User: The target is an SCP domain-containing protein from Sordariomycetes.

Target sequence: MTPDQQKGLQVQNDGRKGKNLKPLEWDQKLCQEAQKWADHLAKDVGHMEHSKGDQRPNQGENLFWGWAQPGPYKDPYANAAHSWMNEASKYHGEKIGEGNFADFGHYTQCMWHSTTKVGMASATDKKGGVFVVGRYSPPGNWSGQKPY

Starting nanobody, numbered sequentially along the chain like the target: QVQLVESGGGSVQAGGSLRLSCAASGKTFSIFSMGWFRQAPGKEREGVAALIKVTDDTYYADSVKGRFTVSLDNAKNTVYLQMNSLKPEDTALYYCAASTGGSLNLFHPRSYDYWGQGTQVTVSA

Folding the sequences together gives this model.
Amino acid sequence: MTPDQQKGLQVQNDGRKGKNLKPLEWDQKLCQEAQKWADHLAKDVGHMEHSKGDQRPNQGENLFWGWAQPGPYKDPYANAAHSWMNEASKYHGEKIGEGNFADFGHYTQCMWHSTTKVGMASATDKKGGVFVVGRYSPPGNWSGQKPY
Amino acid sequence: QVQLVESGGGSVQAGGSLRLSCAASGKTFSIFSMGWFRQAPGKEREGVAALIKVTDDTYYADSVKGRFTVSLDNAKNTVYLQMNSLKPEDTALYYCAASTGGSLNLFHPRSYDYWGQGTQVTVSA
């Protein structure tokens, strides 16, 4: 784990600790799967697009894209995790399938009680923007359930 | 709900300095990033500087790098833009903007959910 990746993990685990959830463990296989999708987004797609279920069997997925011109987007793992966790301000205890999932769905995946592992990867696109992909196992965000 | 109020604009001779302030109120804990934008007459609105609140990462347009500094006072929920070595080309209406998160182009107006009304900066030769 790079220092920035460790910060990205720590941001999520600090939030989980605040809800008495077990910390996520960093998983190298999830990182490798996340890297494949991040590379695909950066090279082939050029915008955020979730992988399909058969491209991530039994995994949850969070996406982030950050760009600042000029210069590289700094601390992409820490900033992606902060952006996902900042959705806590829009989460009011809804079950998945209720309310506006786009407002809080990254947060609820980070905070999913039965998720035990996370892997993160990034790729820089031709514009200098950075895609960050988070993969989670077991997957969260089950319809009709709450993250905690 | 976040409300932004800019202040500190005015007129100054080339080579001078100004400090713009942007006071945030409301649900300020929800702010992920803040940006400064400017718009000169006949030109498109452009990003000038940006800051990510929790990491304190800062970004600058090439035209202002080395002259302008963005900073945050968390206790006052206030973002500053210190503008030094001002040039006539810096003359513009300056806007403060805030985003609550999401995937971001820090220098695109579409990345920001809240906007101030702007403060005029005029730099004379």

Expert: All the structures and binding effects discussed here are computed, and none is measured.

User: The first round puts valine in place of the binder's Met34 and glutamate in place of its Asp113. What happens?

Expert: The design ranks better and becomes the reference. In CDR3, Asp113 has no lasting contact with the target, whereas the longer glutamate forms a salt bridge with the target's Lys90. Position 34, in CDR1, makes no stable contact either way. The salt bridge is the likelier explanation, though the changes are not tested separately.

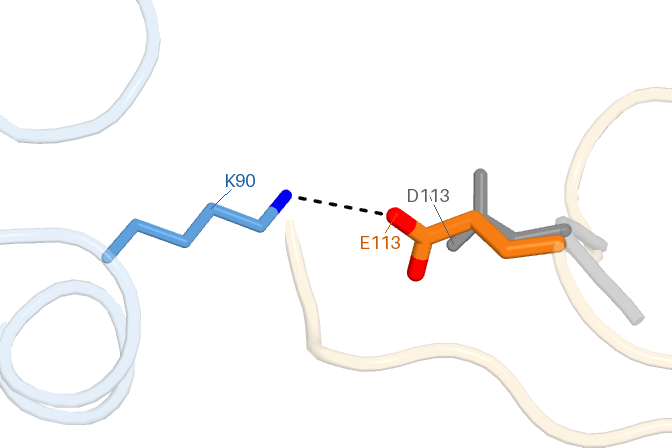
Glutamate in place of Asp113 near Lys90, with the old side chain gray, the new one orange and target residues blue. The close-ups each come from a single predicted structure, whose polar contacts are dashed; the description keeps to bonds found in a majority of the models.

User: What about glutamate in place of Gly101 and leucine in place of Ser103, both in CDR3?

Expert: The design ranks far worse, so the reference stands. Gly101 grazes the target's Ser83, while Ser103 rests against its Met48 and Trp65 and hydrogen-bonds to the Trp65 backbone. After the changes, the binder cannot be placed reliably. Crowding or the missing hydroxyl could be responsible.

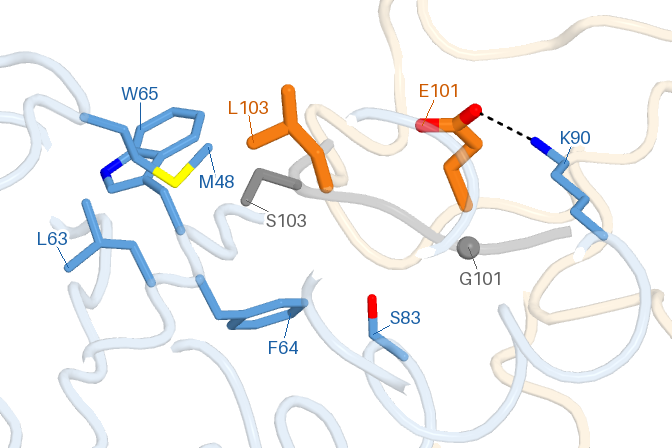
Glutamate in place of Gly101 and leucine in place of Ser103, with the target's Met48, Trp65 and Ser83.

User: And alanine in place of Val54, in CDR2?

Expert: This is predicted to strengthen binding, and the reference now includes it. Both side chains lie against His82 on a target helix, and with alanine the binder's Phe29 also meets the target's Ser89. Shedding valine's branch may let the binder settle more comfortably.

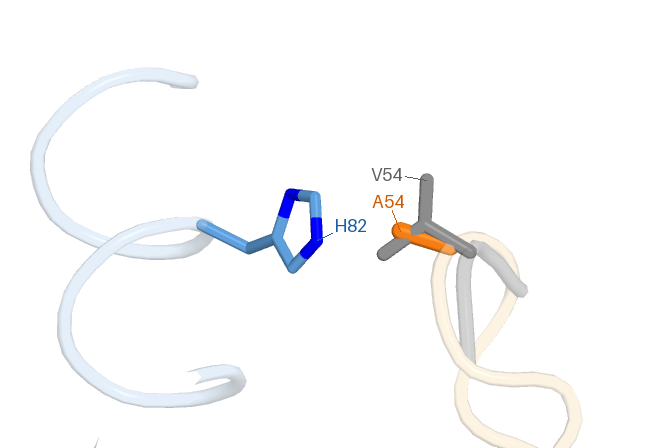
Alanine in place of Val54, beside the target's His82.

User: How do histidine in place of Tyr59 and isoleucine in place of Leu106 fare?

Expert: The ranking is about the same, and neither is kept. In CDR2, histidine retains tyrosine's contact with the target's Ala68 and Lys74 but loses the hydrogen bond to the Lys74 backbone. In CDR3, isoleucine preserves the backbone bond to the target's Trp67 and leans on Ala68 instead of Tyr73. The binder's Thr100 gains a hydrogen bond to Lys90 and its Phe107 reaches Ala68, so gains and losses may cancel.

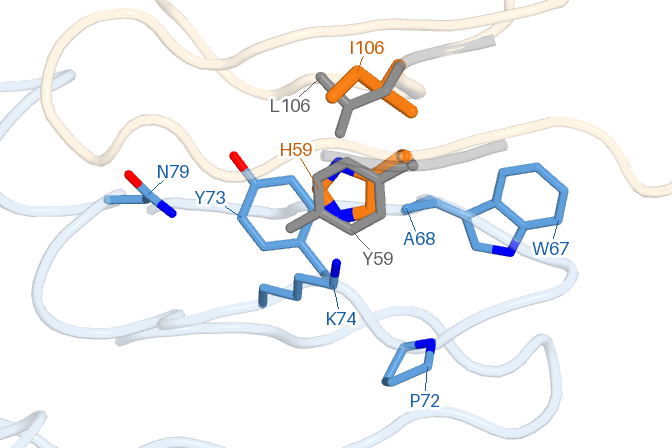
Histidine in place of Tyr59 and isoleucine in place of Leu106, with the target's Trp67, Ala68, Tyr73 and Lys74.

User: Take valine in place of Thr55, along with threonine in place of Asn105.

Expert: The modelled interaction gets much weaker, and both are dropped. Thr55, in CDR2, sits against the target's Asn79 and hydrogen-bonds to it. Valine has a similar shape but no hydroxyl, and only brushes Ala78, Asn79 and His82. Position 105, in CDR3, touches the target's Trp67 either way. The lost bond is a suspect, but this round cannot divide the blame.

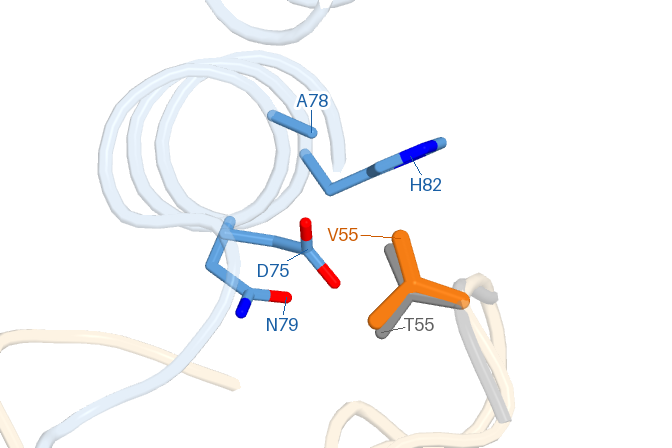
Valine in place of Thr55, among the target's Asp75, Ala78, Asn79 and His82.

User: What does lysine in place of Leu106 do?

Expert: It is far inferior by the score, so leucine stays. Lysine keeps both the backbone bond to the target's Trp67 and the contact with Tyr73, so no lost contact explains the drop. Plausibly, a charge is costly to shield from water on this largely nonpolar patch.

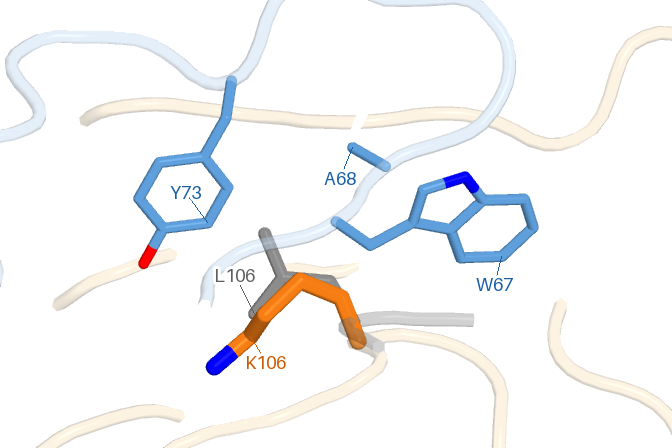
Lysine in place of Leu106, near the target's Trp67, Ala68 and Tyr73.

User: Suppose there is lysine in place of Gly101 and asparagine in place of Gly102?

Expert: That design ranks worse and is set aside. Lys101 gains a backbone hydrogen bond to the target's Ser83. Asn102 keeps glycine's backbone bond to Ser83, nestles against it, and adds hydrogen bonds to the target's Glu87 and His106. However, the binder's Thr100 loses its backbone bond to Asn86, and its Thr55 no longer fits snugly against Asn79. The added bulk may disturb the fit elsewhere.

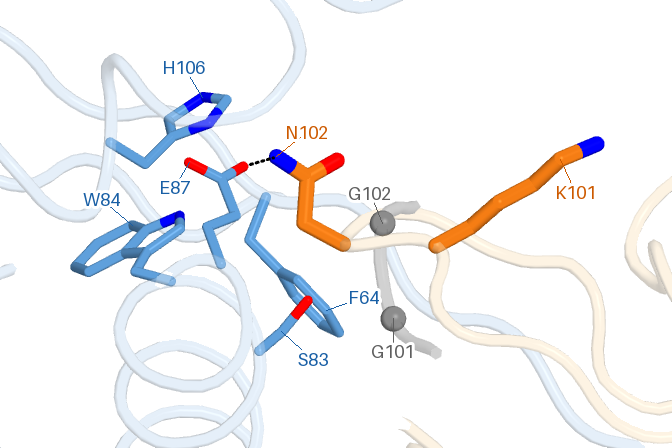
Lysine in place of Gly101 and asparagine in place of Gly102, with the target's Ser83, Glu87 and His106.

User: The binder's Asp57, in CDR2, lies near the target's Asp75. What about arginine in place of Asp57?

Expert: It is expected to be a much weaker binder, and the reference holds. Arginine forms a salt bridge with Asp75, but brings its positive charge close to the target's Lys74 and gives up aspartate's hydrogen bond to Asn79. The binder's Thr55 also loses close contact with Asn79, though its Thr100 gains a bond to Lys90. Holding Asn79 may matter more than relieving the repulsion from Asp75.

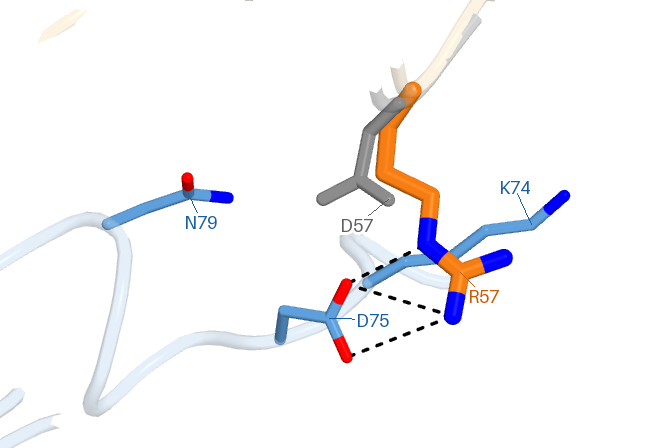
Arginine in place of Asp57, with the target's Lys74, Asp75 and Asn79.

User: And asparagine in place of Tyr59?

Expert: The change is predicted to weaken binding, so tyrosine remains. Asparagine still touches the target's Ala68 but loses both the contact with Lys74 and the bond to its backbone. A new bond from the binder's Thr100 to Lys90 does not make up for this. Histidine still reaches Lys74 in its paired round, which suggests that a ring's size helps here.

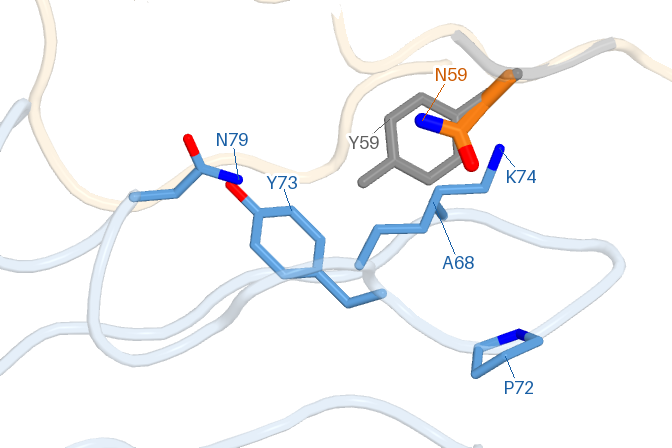
Asparagine in place of Tyr59, near the target's Ala68 and Lys74.

User: How about serine in place of Ala54 with asparagine in place of Thr100?

Expert: The modelled interaction gets weaker, and neither is adopted. Serine lies against the target's His82 as alanine does, and position 100, in CDR3, keeps its backbone bond to Asn86. The contacts do not explain the decline or show which change causes it.

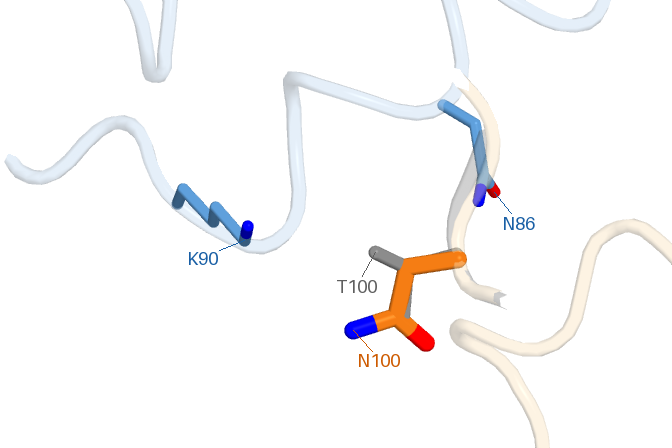
Asparagine in place of Thr100, with the target's Asn86 and Lys90.

User: What comes of glutamate in place of Phe107, in CDR3?

Expert: It ranks far worse, so phenylalanine stays. The ring rests against Gln69 in a target loop. Glutamate keeps that contact and adds a hydrogen bond, but the binder shifts. Its Gly102 and Ser103 gain bonds to the target's Tyr73 and Trp67, while in CDR1 its Ser30 lets go of Asn86 and its Phe32 leaves His82 and Ser83. The ring may help maintain the orientation that engages the helix.

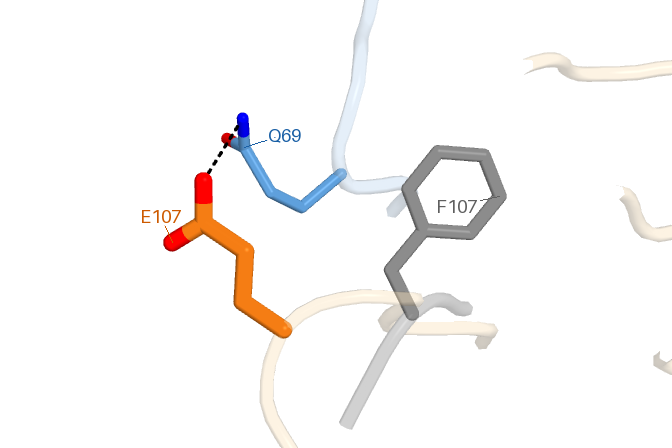
Glutamate in place of Phe107 beside the target's Gln69, with the old binder laid onto the new pose.

User: Consider valine in place of Ile31 and isoleucine in place of Thr55.

Expert: The pair is predicted to weaken binding greatly and is discarded. Position 31, in CDR1, only skims the target's Asn86 with either side chain. Isoleucine at 55 loses the hydrogen bond and close contact with Asn79 and lies against Asp75, which the binder's Asp57 stops touching. Suspicion again falls on the missing hydroxyl, although the changes come together.

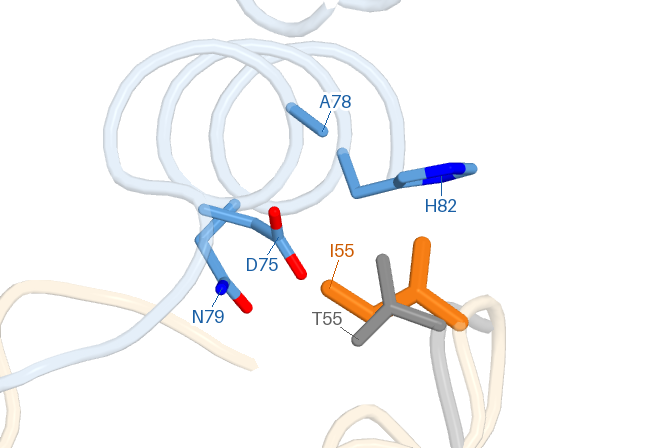
Isoleucine in place of Thr55, among the target's Asp75, Ala78, Asn79 and His82.

User: What about glycine in place of Leu104, in CDR3?

Expert: This is superior by the score and becomes the reference. Leu104 binds the target's Trp65 and Trp67 through backbone-to-backbone hydrogen bonds, which glycine retains, and the binder's Phe107 gains contact with Ala68. The leucine side chain seems dispensable, and removing it may help the loop settle along the target's strand.

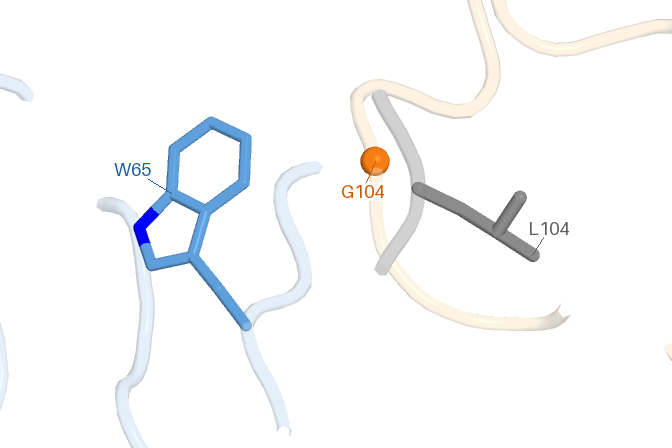
Glycine in place of Leu104, next to the target's Trp65.

User: And aspartate in place of Ala54?

Expert: The score is essentially unchanged, so alanine is retained. Aspartate stays against the target's His82 and adds a hydrogen bond to it. The cost of drawing water away from a charged group may offset that bond.

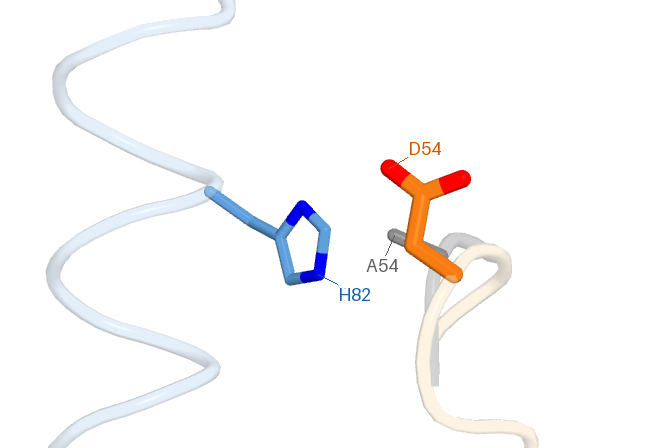
Aspartate in place of Ala54, beside the target's His82.

User: How does leucine in place of Thr100 compare?

Expert: It ranks about level with the reference, which stands. Both residues hydrogen-bond to the target's Asn86 through the backbone, which probably explains why this swap matters little.

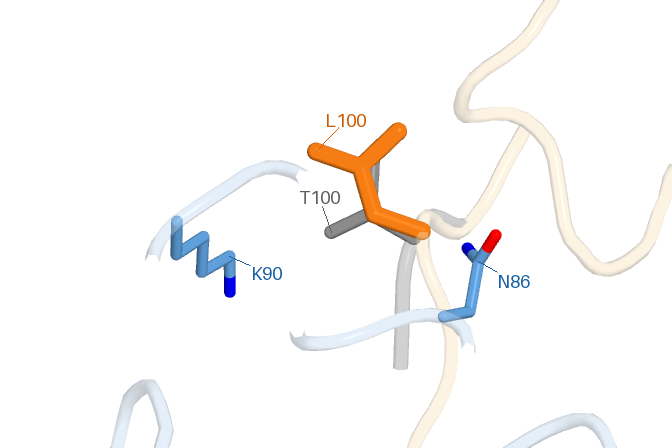
Leucine in place of Thr100, with the target's Asn86 and Lys90.

User: What about methionine in place of Phe29, in CDR1?

Expert: Predicted binding hardly moves, and the change is not kept. In the current reference, phenylalanine only brushes the target's Asn86 and Ser89, and methionine brushes just Asn86. There seems little to lose at this edge of the interface.

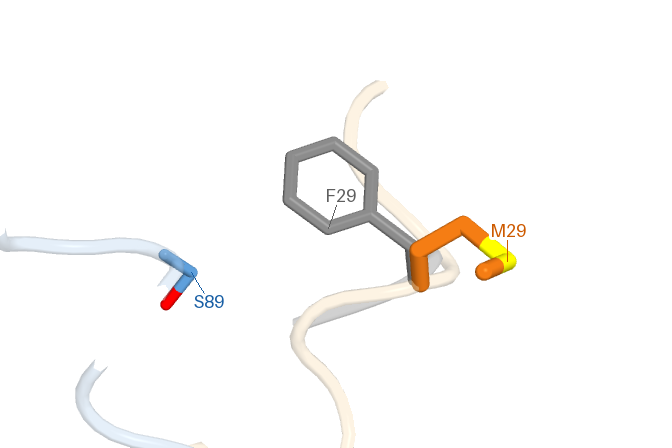
Methionine in place of Phe29, near the target's Ser89.

User: What does valine in place of Thr55 do by itself?

Expert: The design is expected to be a weaker binder, so threonine stays. Valine loses the hydrogen bond to the target's Asn79 and only grazes Asp75, Ala78, Asn79 and His82, while the binder's Asp57 loses contact with Asp75. Because valine is nearly threonine's shape, this single change points to the hydroxyl as the useful feature.

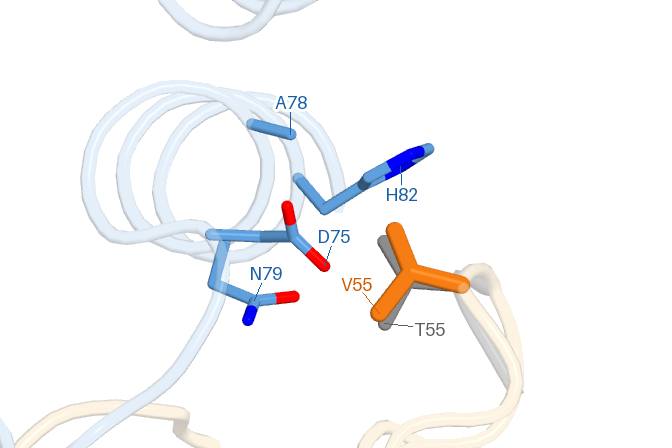
Valine in place of Thr55, with the target's Asp75, Ala78, Asn79 and His82.

User: And serine in place of Thr58, in CDR2?

Expert: The two rank about equally, and the reference is unchanged. The backbone hydrogen bond to the target's Lys74 survives, so threonine's extra methyl group appears to add little.

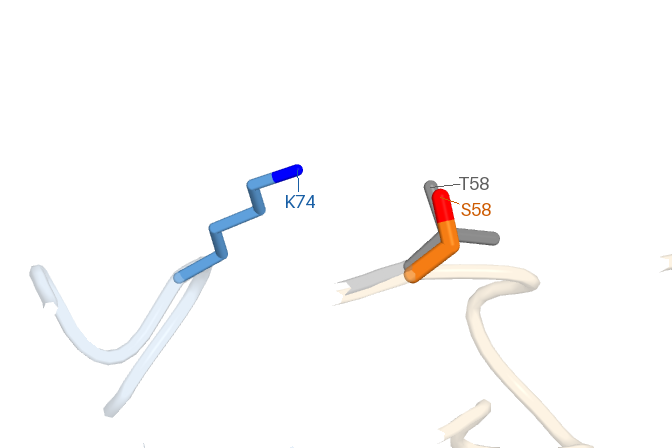
Serine in place of Thr58, beside the target's Lys74.

User: Which design is best overall?

Expert: The one with valine in place of Met34, alanine in place of Val54, glycine in place of Leu104 and glutamate in place of Asp113. It ranks far better than the start, and its interface is predicted with confidence. The Glu113 salt bridge is not among its steady contacts, however, so that explanation for the first gain remains tentative.

Its sequence: QVQLVESGGGSVQAGGSLRLSCAASGKTFSIFSVGWFRQAPGKEREGVAALIKATDDTYYADSVKGRFTVSLDNAKNTVYLQMNSLKPEDTALYYCAASTGGSGNLFHPRSYEYWGQGTQVTVSA

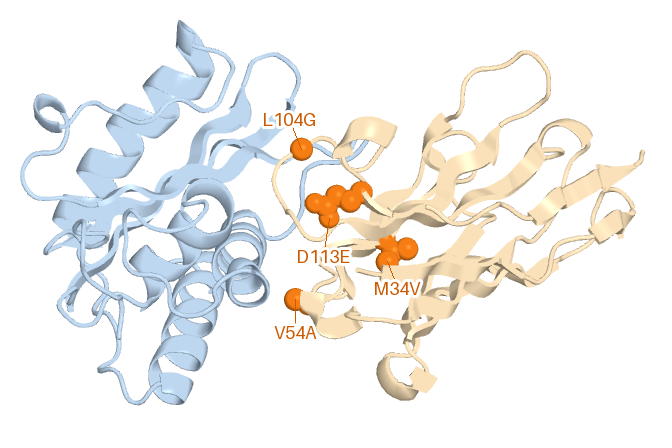
The whole final complex, with the target pale blue, the binder pale orange and the side chains that differ from the start as orange spheres.

User: What does this target want from a binder?

Expert: The predictions favor a CDR3 whose backbone pairs with the target's Trp65 and Trp67 through binder positions 104 and 106. They favor compact residues from 101 to 104, a nonpolar side chain at 106 near the target's Ala68 and Tyr73, and phenylalanine at 107 against Gln69.

In CDR2, they favor the hydroxyl of Thr55 and the carboxylate of Asp57 bonding to the target's Asn79, a ring at 59 reaching Lys74, and alanine over valine at 54 beside His82. The binder's Ser30, Phe32 and Ile52 also hold the target's helix in the model, though they are never varied. Binder positions 29, 58 and 100 tolerate methionine, serine and leucine respectively.

The predictions argue against nonpolar replacements at 55, arginine at 57, a short side chain at 59, lysine at 106, glutamate at 107, and enlarging several residues from 101 to 103 at once. A new hydrogen bond or salt bridge is not favored when it costs the contacts that already seat the binder.